# Minibinder mutations against a Rhodomicrobium response regulator receiver

The target was a response regulator receiver from Rhodomicrobium, possibly one domain of a larger protein.

Target sequence: MRASLPTEPASERDDLKAENPIEGVRVFFVEDEVLVAMLMEDFLEELGCVVAASAHRVGAALQKIEQVKFDVAVLDINVAGETVTPVAEELERRSIPFIFASGYCGNVLDDRFAGRPLLIKPFGQADLAAALLKALAKPAE

Starting 66-residue minibinder: QRRRRRKIYRALYLLQMEKGKKITKEEVEAVEEAEGDEELLEAFKKLFPDDPELAEEIFRRVVLGQ

Structure prediction before any mutation:
Amino acid sequence: MRASLPTEPASERDDLKAENPIEGVRVFFVEDEVLVAMLMEDFLEELGCVVAASAHRVGAALQKIEQVKFDVAVLDINVAGETVTPVAEELERRSIPFIFASGYCGNVLDDRFAGRPLLIKPFGQADLAAALLKALAKPAE
Amino acid sequence: QRRRRRKIYRALYLLQMEKGKKITKEEVEAVEEAEGDEELLEAFKKLFPDDPELAEEIFRRVVLGQ
């Protein structure tokens, strides 16, 4: 058994703990459930994010995308009985990162969106932060 | 407090999913007006009158951490 390695001095790394990579990130979210929307706002505020806008329906979301600047989106897969697919397609066209949220185990995402982070409701603040960071990560690196 | 508000919202969401009831924003705001745990528990029970035992179970588990 290897009992000895590695030993690294604690002072060698300028770890990213002093940075908040999500601080000031402008978030747009699409969610029709009032409780989830309220939780989302609360989590985003505590994380230091900015709630740039939100929408409760697909059509309103498409309008907001044209009107508001933001860095990342959170999309409920099913919004008031409609799939969020048109919103996801518009965000892809604009090269804006996004993640999905789902209240179902049985929801089926289009294969085009495979690999996007997915949050299962009810999710916690740490889950949201991790998914946002993953979505904001640089491609290929 | 923010942590207490998050626990309240999470508990209400779980009850909403279990009972198939959609809670309105006005109902959430009314629940938030409760002062202290006893009033809050009664507000939960009033929102879910068909199953007050489940409302209490979820409240104690999620809001009180019991």

The site centred on a target helix with a hydrophobic face made of V34, L35, V36, M38, L39 and F43. Acidic residues flanked it, D32 and E33 at one end and D42, E45 and E46 at the other, while K121, P122 and Q125 lay alongside.

The starting binder covered this surface mainly with helix 1, helped by the following loop and helix 2. Each step mutated the reference, meaning the best design up to that point. All structures and binding outcomes described here were computational estimates, and none was measured.

## Step 1: Q16Y and T24W

Q16Y in helix 1 and T24W in the adjoining loop made predicted binding much weaker. Binder Q16 had hydrogen-bonded to target E33, while T24 only grazed target V34. The variant could not be placed reliably on the target. The bulky rings may have fitted poorly at this edge, but their effects could not be separated, and both were dropped.

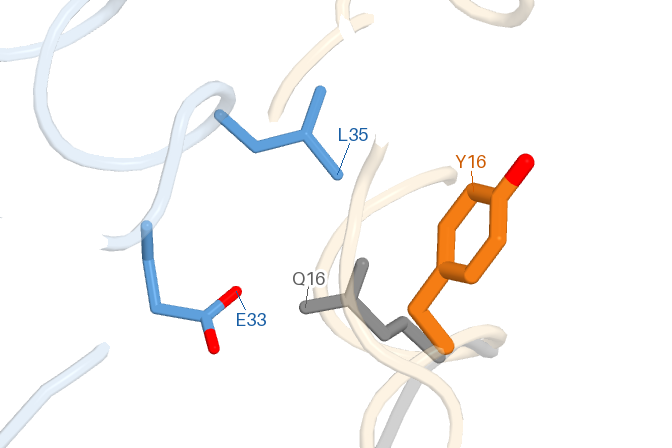
Q16Y near target E33 and L35, with the variant laid onto the earlier pose, the old side chain gray, the new one orange and target residues blue. Dashes in these pictures mark polar contacts in a single prediction; the description keeps to bonds found in a majority of the models.

## Step 2: Y9K

Predicted binding was about the same with Y9K in helix 1. The tyrosine had rested against target L35, M38 and L39. Lysine kept M38 and L39 and formed a salt bridge to target D42. Meanwhile, binder R5 lost its bridge to D42, and R6 and R10 lost hydrogen bonds to target Q125 and the P122 backbone, respectively. These changes may have cancelled out, and the reference kept Y9.

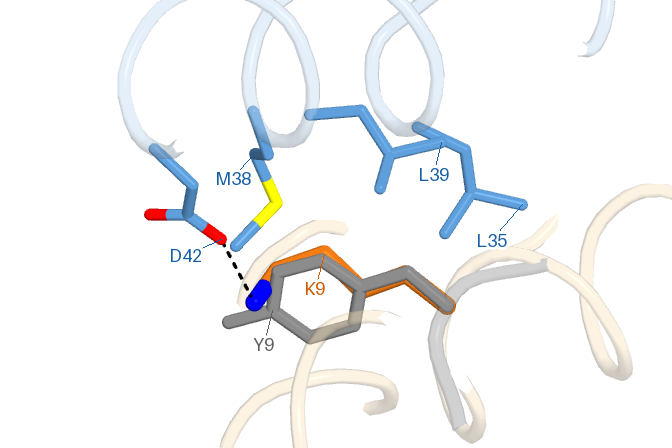
Y9K beside target L35, M38, L39 and D42, with the old binder laid onto the new pose.

## Step 3: K22E

The loop mutation K22E brought a predicted loss and was discarded. Binder K22 had formed a salt bridge with target D32, and the variant had no dependable bound model. Reversing the charge probably replaced attraction with repulsion near target D32 and E33.

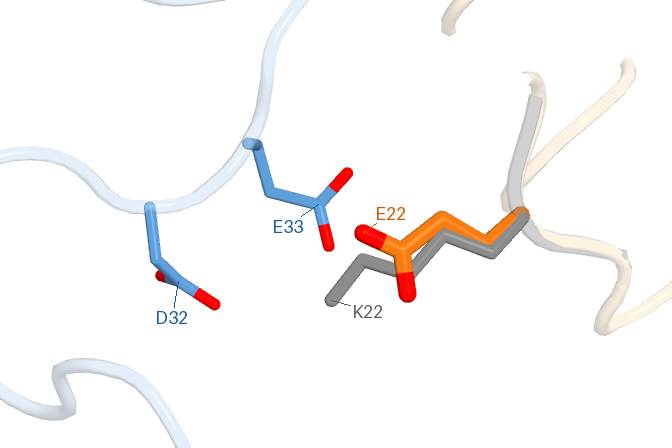
K22E near target D32 and E33, with the variant laid onto the earlier pose.

## Step 4: R10E and K25R

Together, R10E in helix 1 and K25R in helix 2 gave a predicted gain, and both entered the reference. Binder R25 preserved the lysine's packing against target V34 and M38 and added a salt bridge to target E41, plausibly through its longer reach.

Binder E10 had no stable partner, whereas R10 had packed against target P122 and hydrogen-bonded to its backbone. Binder Y13 also lost target K121, and L14 lost P122. The new bridge may have outweighed these losses, though neither mutation was tested alone.

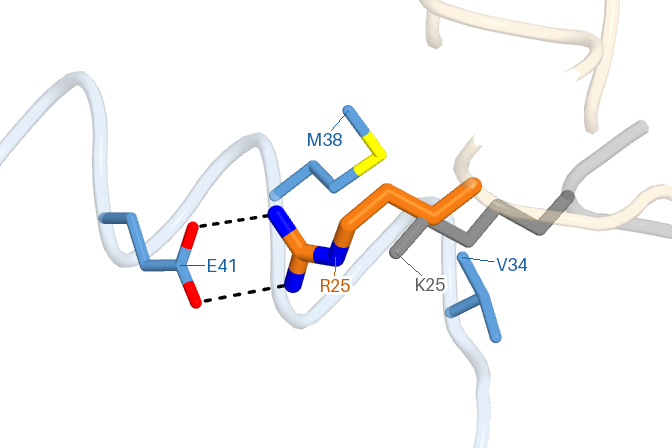
K25R with target V34, M38 and E41.

## Step 5: Y13F

Y13F in helix 1 strengthened predicted binding and was carried forward. Tyrosine had lain against target L35 and V36, while phenylalanine lay against E33 and L35. Only the hydroxyl was removed, which suggested that a plain aromatic ring suited this largely nonpolar patch better than one bearing a polar group with no hydrogen bond to the target.

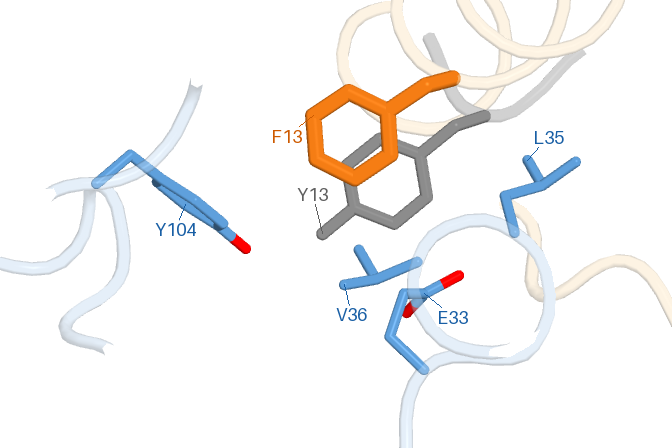
Y13F among target E33, L35, V36 and Y104.

## Step 6: R6E and F13V

A large predicted loss followed R6E and F13V in helix 1, so the reference stood. Binder R6 had bridged to target D42 and E46, hydrogen-bonded to Q125 and packed against L39 and F43. Binder F13 had covered target E33 and L35. No trustworthy pose emerged for the variant. Glutamate was probably repelled by the acidic patch, and valine may have been too short to replace the ring.

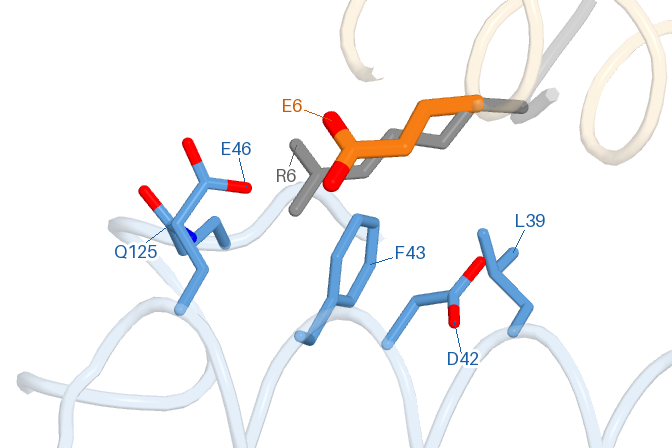
R6E with target L39, D42, F43, E46 and Q125.

## Step 7: R2K and T24F

With R2K in helix 1 and T24F in the loop, predicted binding was far weaker, and neither was kept. Binder R2 had formed salt bridges with target D42 and E46 and a hydrogen bond to the D42 backbone, while T24 had only skimmed target V34. The variant's placement was uncertain. Lysine retains the charge but lacks arginine's hydrogen-bonding geometry. Alternatively, an aromatic residue at position 24, also present in step 1, may have been responsible.

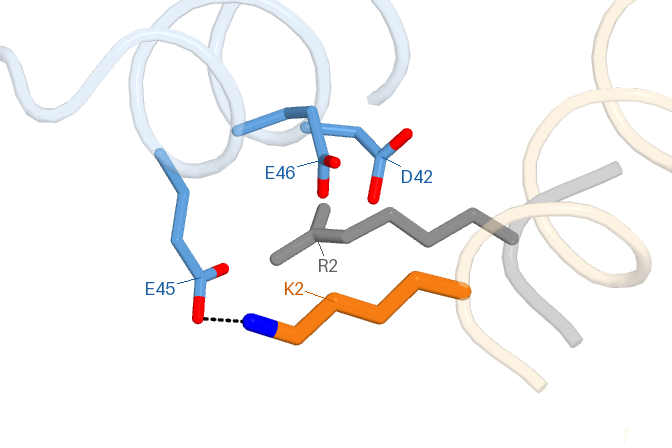
R2K near target D42, E45 and E46.

## Step 8: K22R

K22R in the loop weakened predicted binding, and the reference kept lysine. Binder K22 had paired with target E33 in this reference, whereas arginine formed salt bridges to both D32 and E33. Binder R2 and R6 gained contacts with target D42, and F13 exchanged target E33 for V36. These mostly favorable-looking changes did not explain the result.

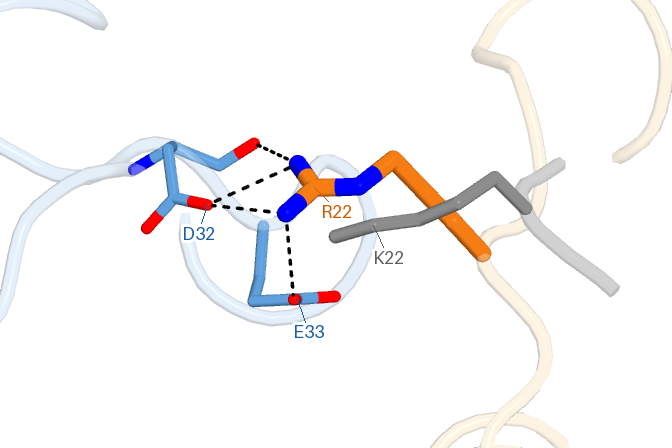
K22R beside target D32 and E33.

## Step 9: Y9K and Q16R

Pairing Y9K with Q16R in helix 1 produced stronger predicted binding and a new reference. Binder K9 retained the tyrosine's packing against target L35, M38 and L39 and added packing and a salt bridge with D42. Binder R16 replaced glutamine's hydrogen bond to target E33 with packing and a salt bridge.

Elsewhere, binder E10 settled against target L39 and F43, and R6 against E46, while R2 lost its bonds to target D42 and its packing against E46. Long cationic side chains seemed suited to reaching the acids around the hydrophobic face. Y9K alone had been neutral, pointing to Q16R or the combination, although that test used an earlier reference.

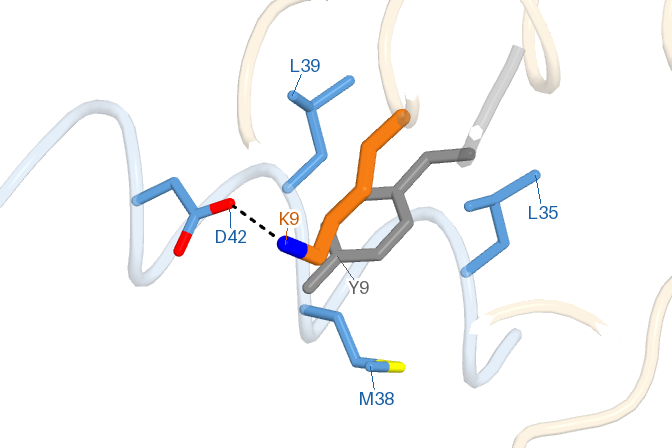
Y9K with target L35, M38, L39 and D42.

## Step 10: R5P and K9R

R5P and K9R, both in helix 1, caused a large predicted loss and were set aside. Binder R5 had only brushed target D42, and proline made no lasting contact. Binder R9 kept the bridge to D42 and the packing against target L35, M38 and L39, but no longer packed against D42. Binder E10 lost target L39, and I23 lost L35. Proline lacks a backbone amide hydrogen and may have distorted the helix, though the bulkier R9 could also have contributed.

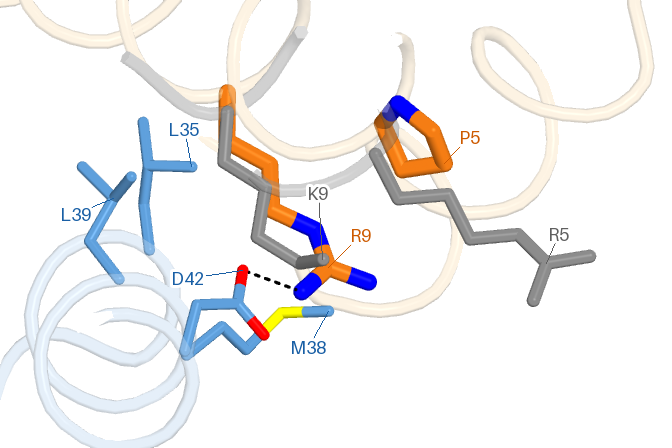
K9R and R5P with target L35, M38, L39 and D42.

## Step 11: R3Q

R3Q in helix 1 left predicted binding essentially unchanged and was not adopted. Both arginine and glutamine made only marginal contact with target E46, so this charge apparently mattered little despite its nearness to the acidic patch.

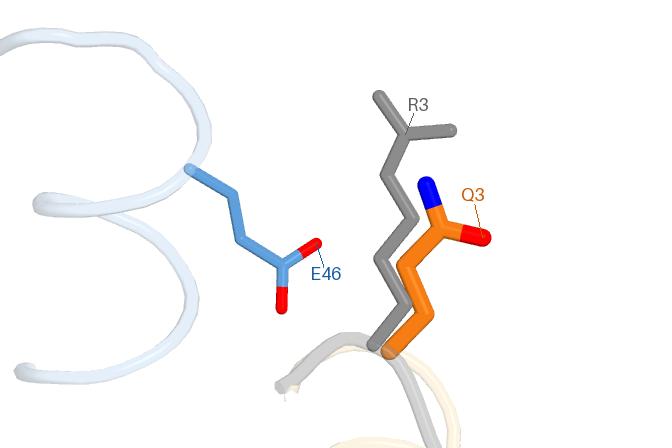
R3Q near target E46.

## Step 12: E53A

E53A in helix 4 made no appreciable difference to predicted binding. Neither side chain engaged the target consistently, as expected for a position away from the interface. The reference retained E53.

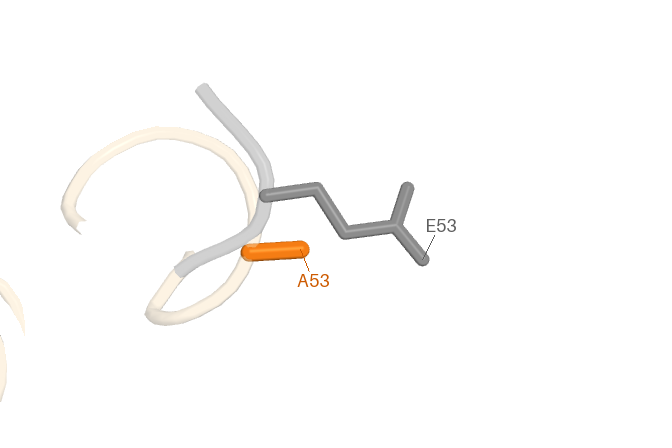
E53A, with no target residue close enough to be drawn.

## Step 13: F13Q and L14F

Predicted binding became weaker with F13Q and L14F in helix 1, and the pair was dropped. In this reference, binder F13 had spanned target L35, V36, L39, K121 and P122, but glutamine reached only L39. Binder F14 lost the contact that leucine had made with target P122, and I23 came away from target L35. Reduced hydrophobic coverage was a likely cause, with each mutation's share unknown.

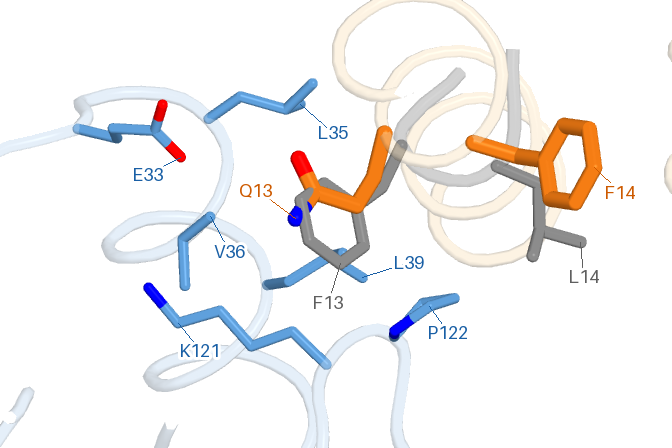
F13Q and L14F with target E33, L35, V36, L39, K121 and P122.

## Step 14: K22R and I23L

The neighbouring loop mutations K22R and I23L yielded a predicted gain and joined the reference. Binder K22 had by then no steady partner, whereas R22 formed a salt bridge with target D32 and lay against E33. Binder I23 had packed against target L35. Leucine only grazed V34 and L35, but binder V28 gained packing against L35.

K22R alone had been a predicted loss in step 8. Its value therefore seemed to depend on context, supplied perhaps by L23 or by the mutations from step 9.

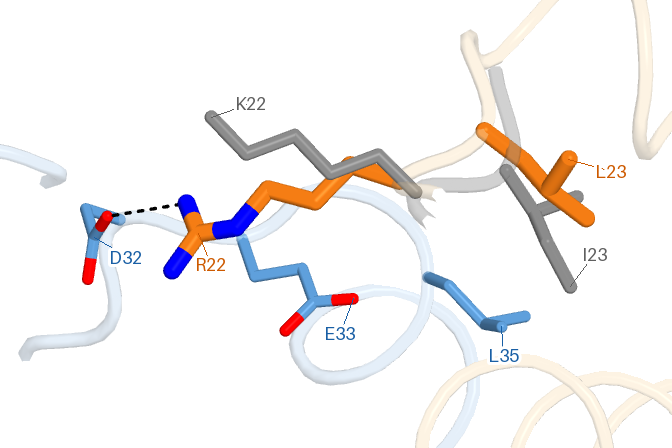
K22R and I23L beside target D32, E33 and L35.

## Step 15: E29A

E29A in helix 2 led to weaker predicted binding, so glutamate stayed. Binder E29 had lightly touched target M38, and alanine had no persistent contact. Elsewhere, binder M17 lost its packing against target Y104. The faint direct contact hardly accounted for the result, and an indirect shift in how the binder sat was possible.

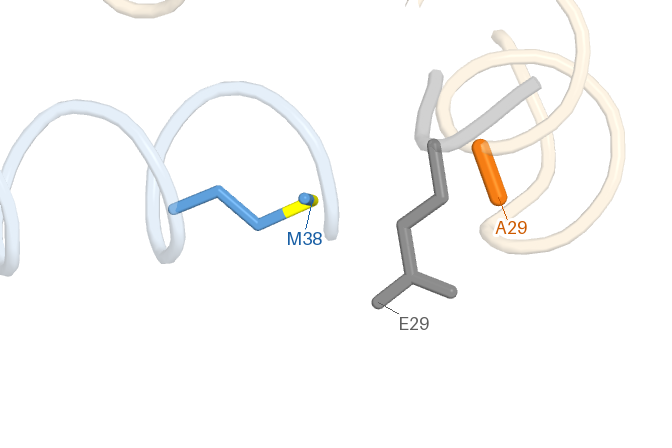
E29A near target M38.

## Step 16: E10D and F13E

E10D and F13E in helix 1 made predicted binding much weaker and were rejected. Binder E10 had rested against target L39 and F43, and F13 against target L35, V36, K121 and P122. The variant had no reliable bound arrangement. A carboxylate at position 13 would probably be costly to bury on that patch, and the shorter aspartate may not have reproduced glutamate's packing.

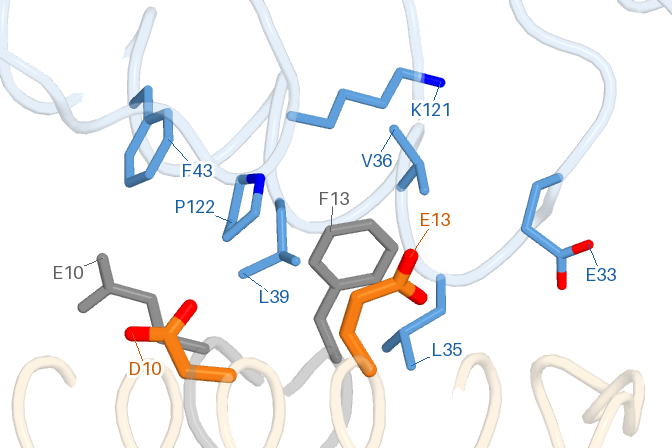
F13E and E10D with target E33, L35, V36, L39, F43, K121 and P122.

## Step 17: E33A and A43V

The binder mutations E33A in helix 2 and A43V in helix 3 resulted in a large predicted loss, leaving the reference as it was. Neither position held a stable target contact before or after, so the contacts offered no explanation. The binder's own fold may have been disturbed, since valine is bulkier than alanine and less favorable in helices.

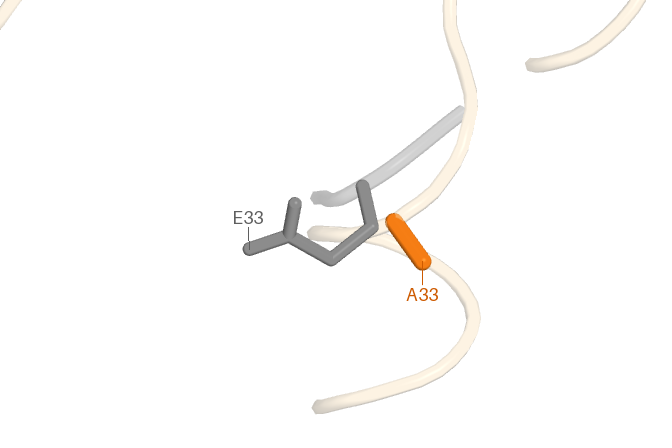
Binder E33A, with the old binder laid onto the new pose and no target residue close enough to be drawn.

## Step 18: K9Q and R22Y

Predicted binding fell sharply with K9Q in helix 1 and R22Y in the loop, and neither was retained. Binder Q9 still covered target L35, M38 and L39 but lost D42. Binder Y22 still lay against target E33 but lacked the bridge to D32. Binder R6 gained a salt bridge to target D42 and a hydrogen bond to Q125, while E10 lost target F43. Much of the packing survived, suggesting that one or both positive charges had mattered.

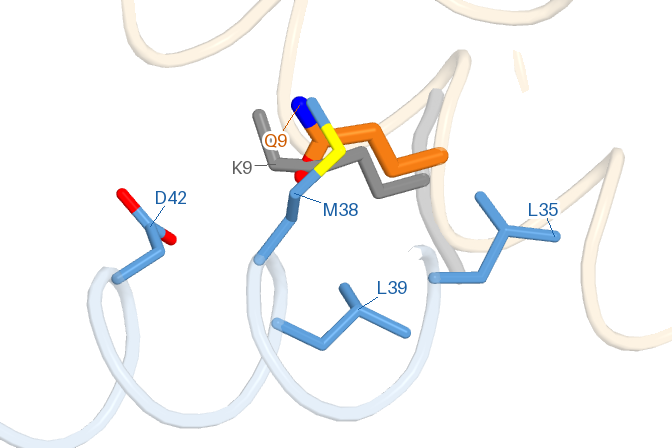
K9Q with target L35, M38, L39 and D42.

## The resulting design

The best design was the reference established in step 14, carrying Y9K, R10E, Y13F, Q16R, K22R, I23L and K25R. Its predicted binding was far stronger than that of the starting binder, and its interface was modelled with confidence.

Final sequence: QRRRRRKIKEALFLLRMEKGKRLTREEVEAVEEAEGDEELLEAFKKLFPDDPELAEEIFRRVVLGQ

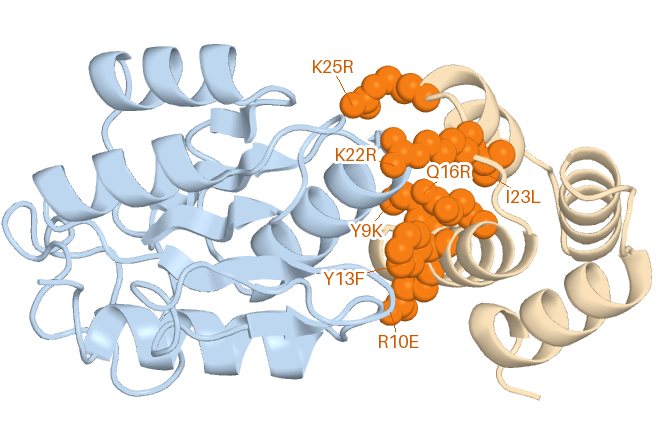
The whole final complex, with the target pale blue, the binder pale orange and side chains that differ from the start as orange spheres.

## What the predictions favored

The predictions favored nonpolar coverage of the site's centre. Phenylalanine was the preferred residue tried at binder position 13, where it met target L35, V36, K121 and P122. Binder L12 and V28 also covered target L35, V28 and R25 covered M38, and L14 and M17 lay against P122, with M17 reaching target Y104. Binder E10 packed against target L39 and F43, presumably through its methylene groups.

Around that centre, the favored side chains were long and positively charged. Binder R6 paired with target E46, K9 with D42, R16 with E33 and R22 with D32, while R2 rested against E46. Binder K9 combined both roles by crossing the hydrophobic face to reach its acid. Several of these residues arrived in pairs, and an extra salt bridge did not guarantee a predicted gain.

The predictions argued against an acid at binder position 22 and alanine at 29. With less certainty, because the mutations were paired, they also disfavored an acid at 6, small or polar replacements for the ring at 13, aromatics at 16 or 24, lysine at 2, proline in helix 1, and removing the charges at 9 and 22 together. Even positions outside the interface were not always free to change, as the large predicted loss from mutating binder E33 and A43 showed.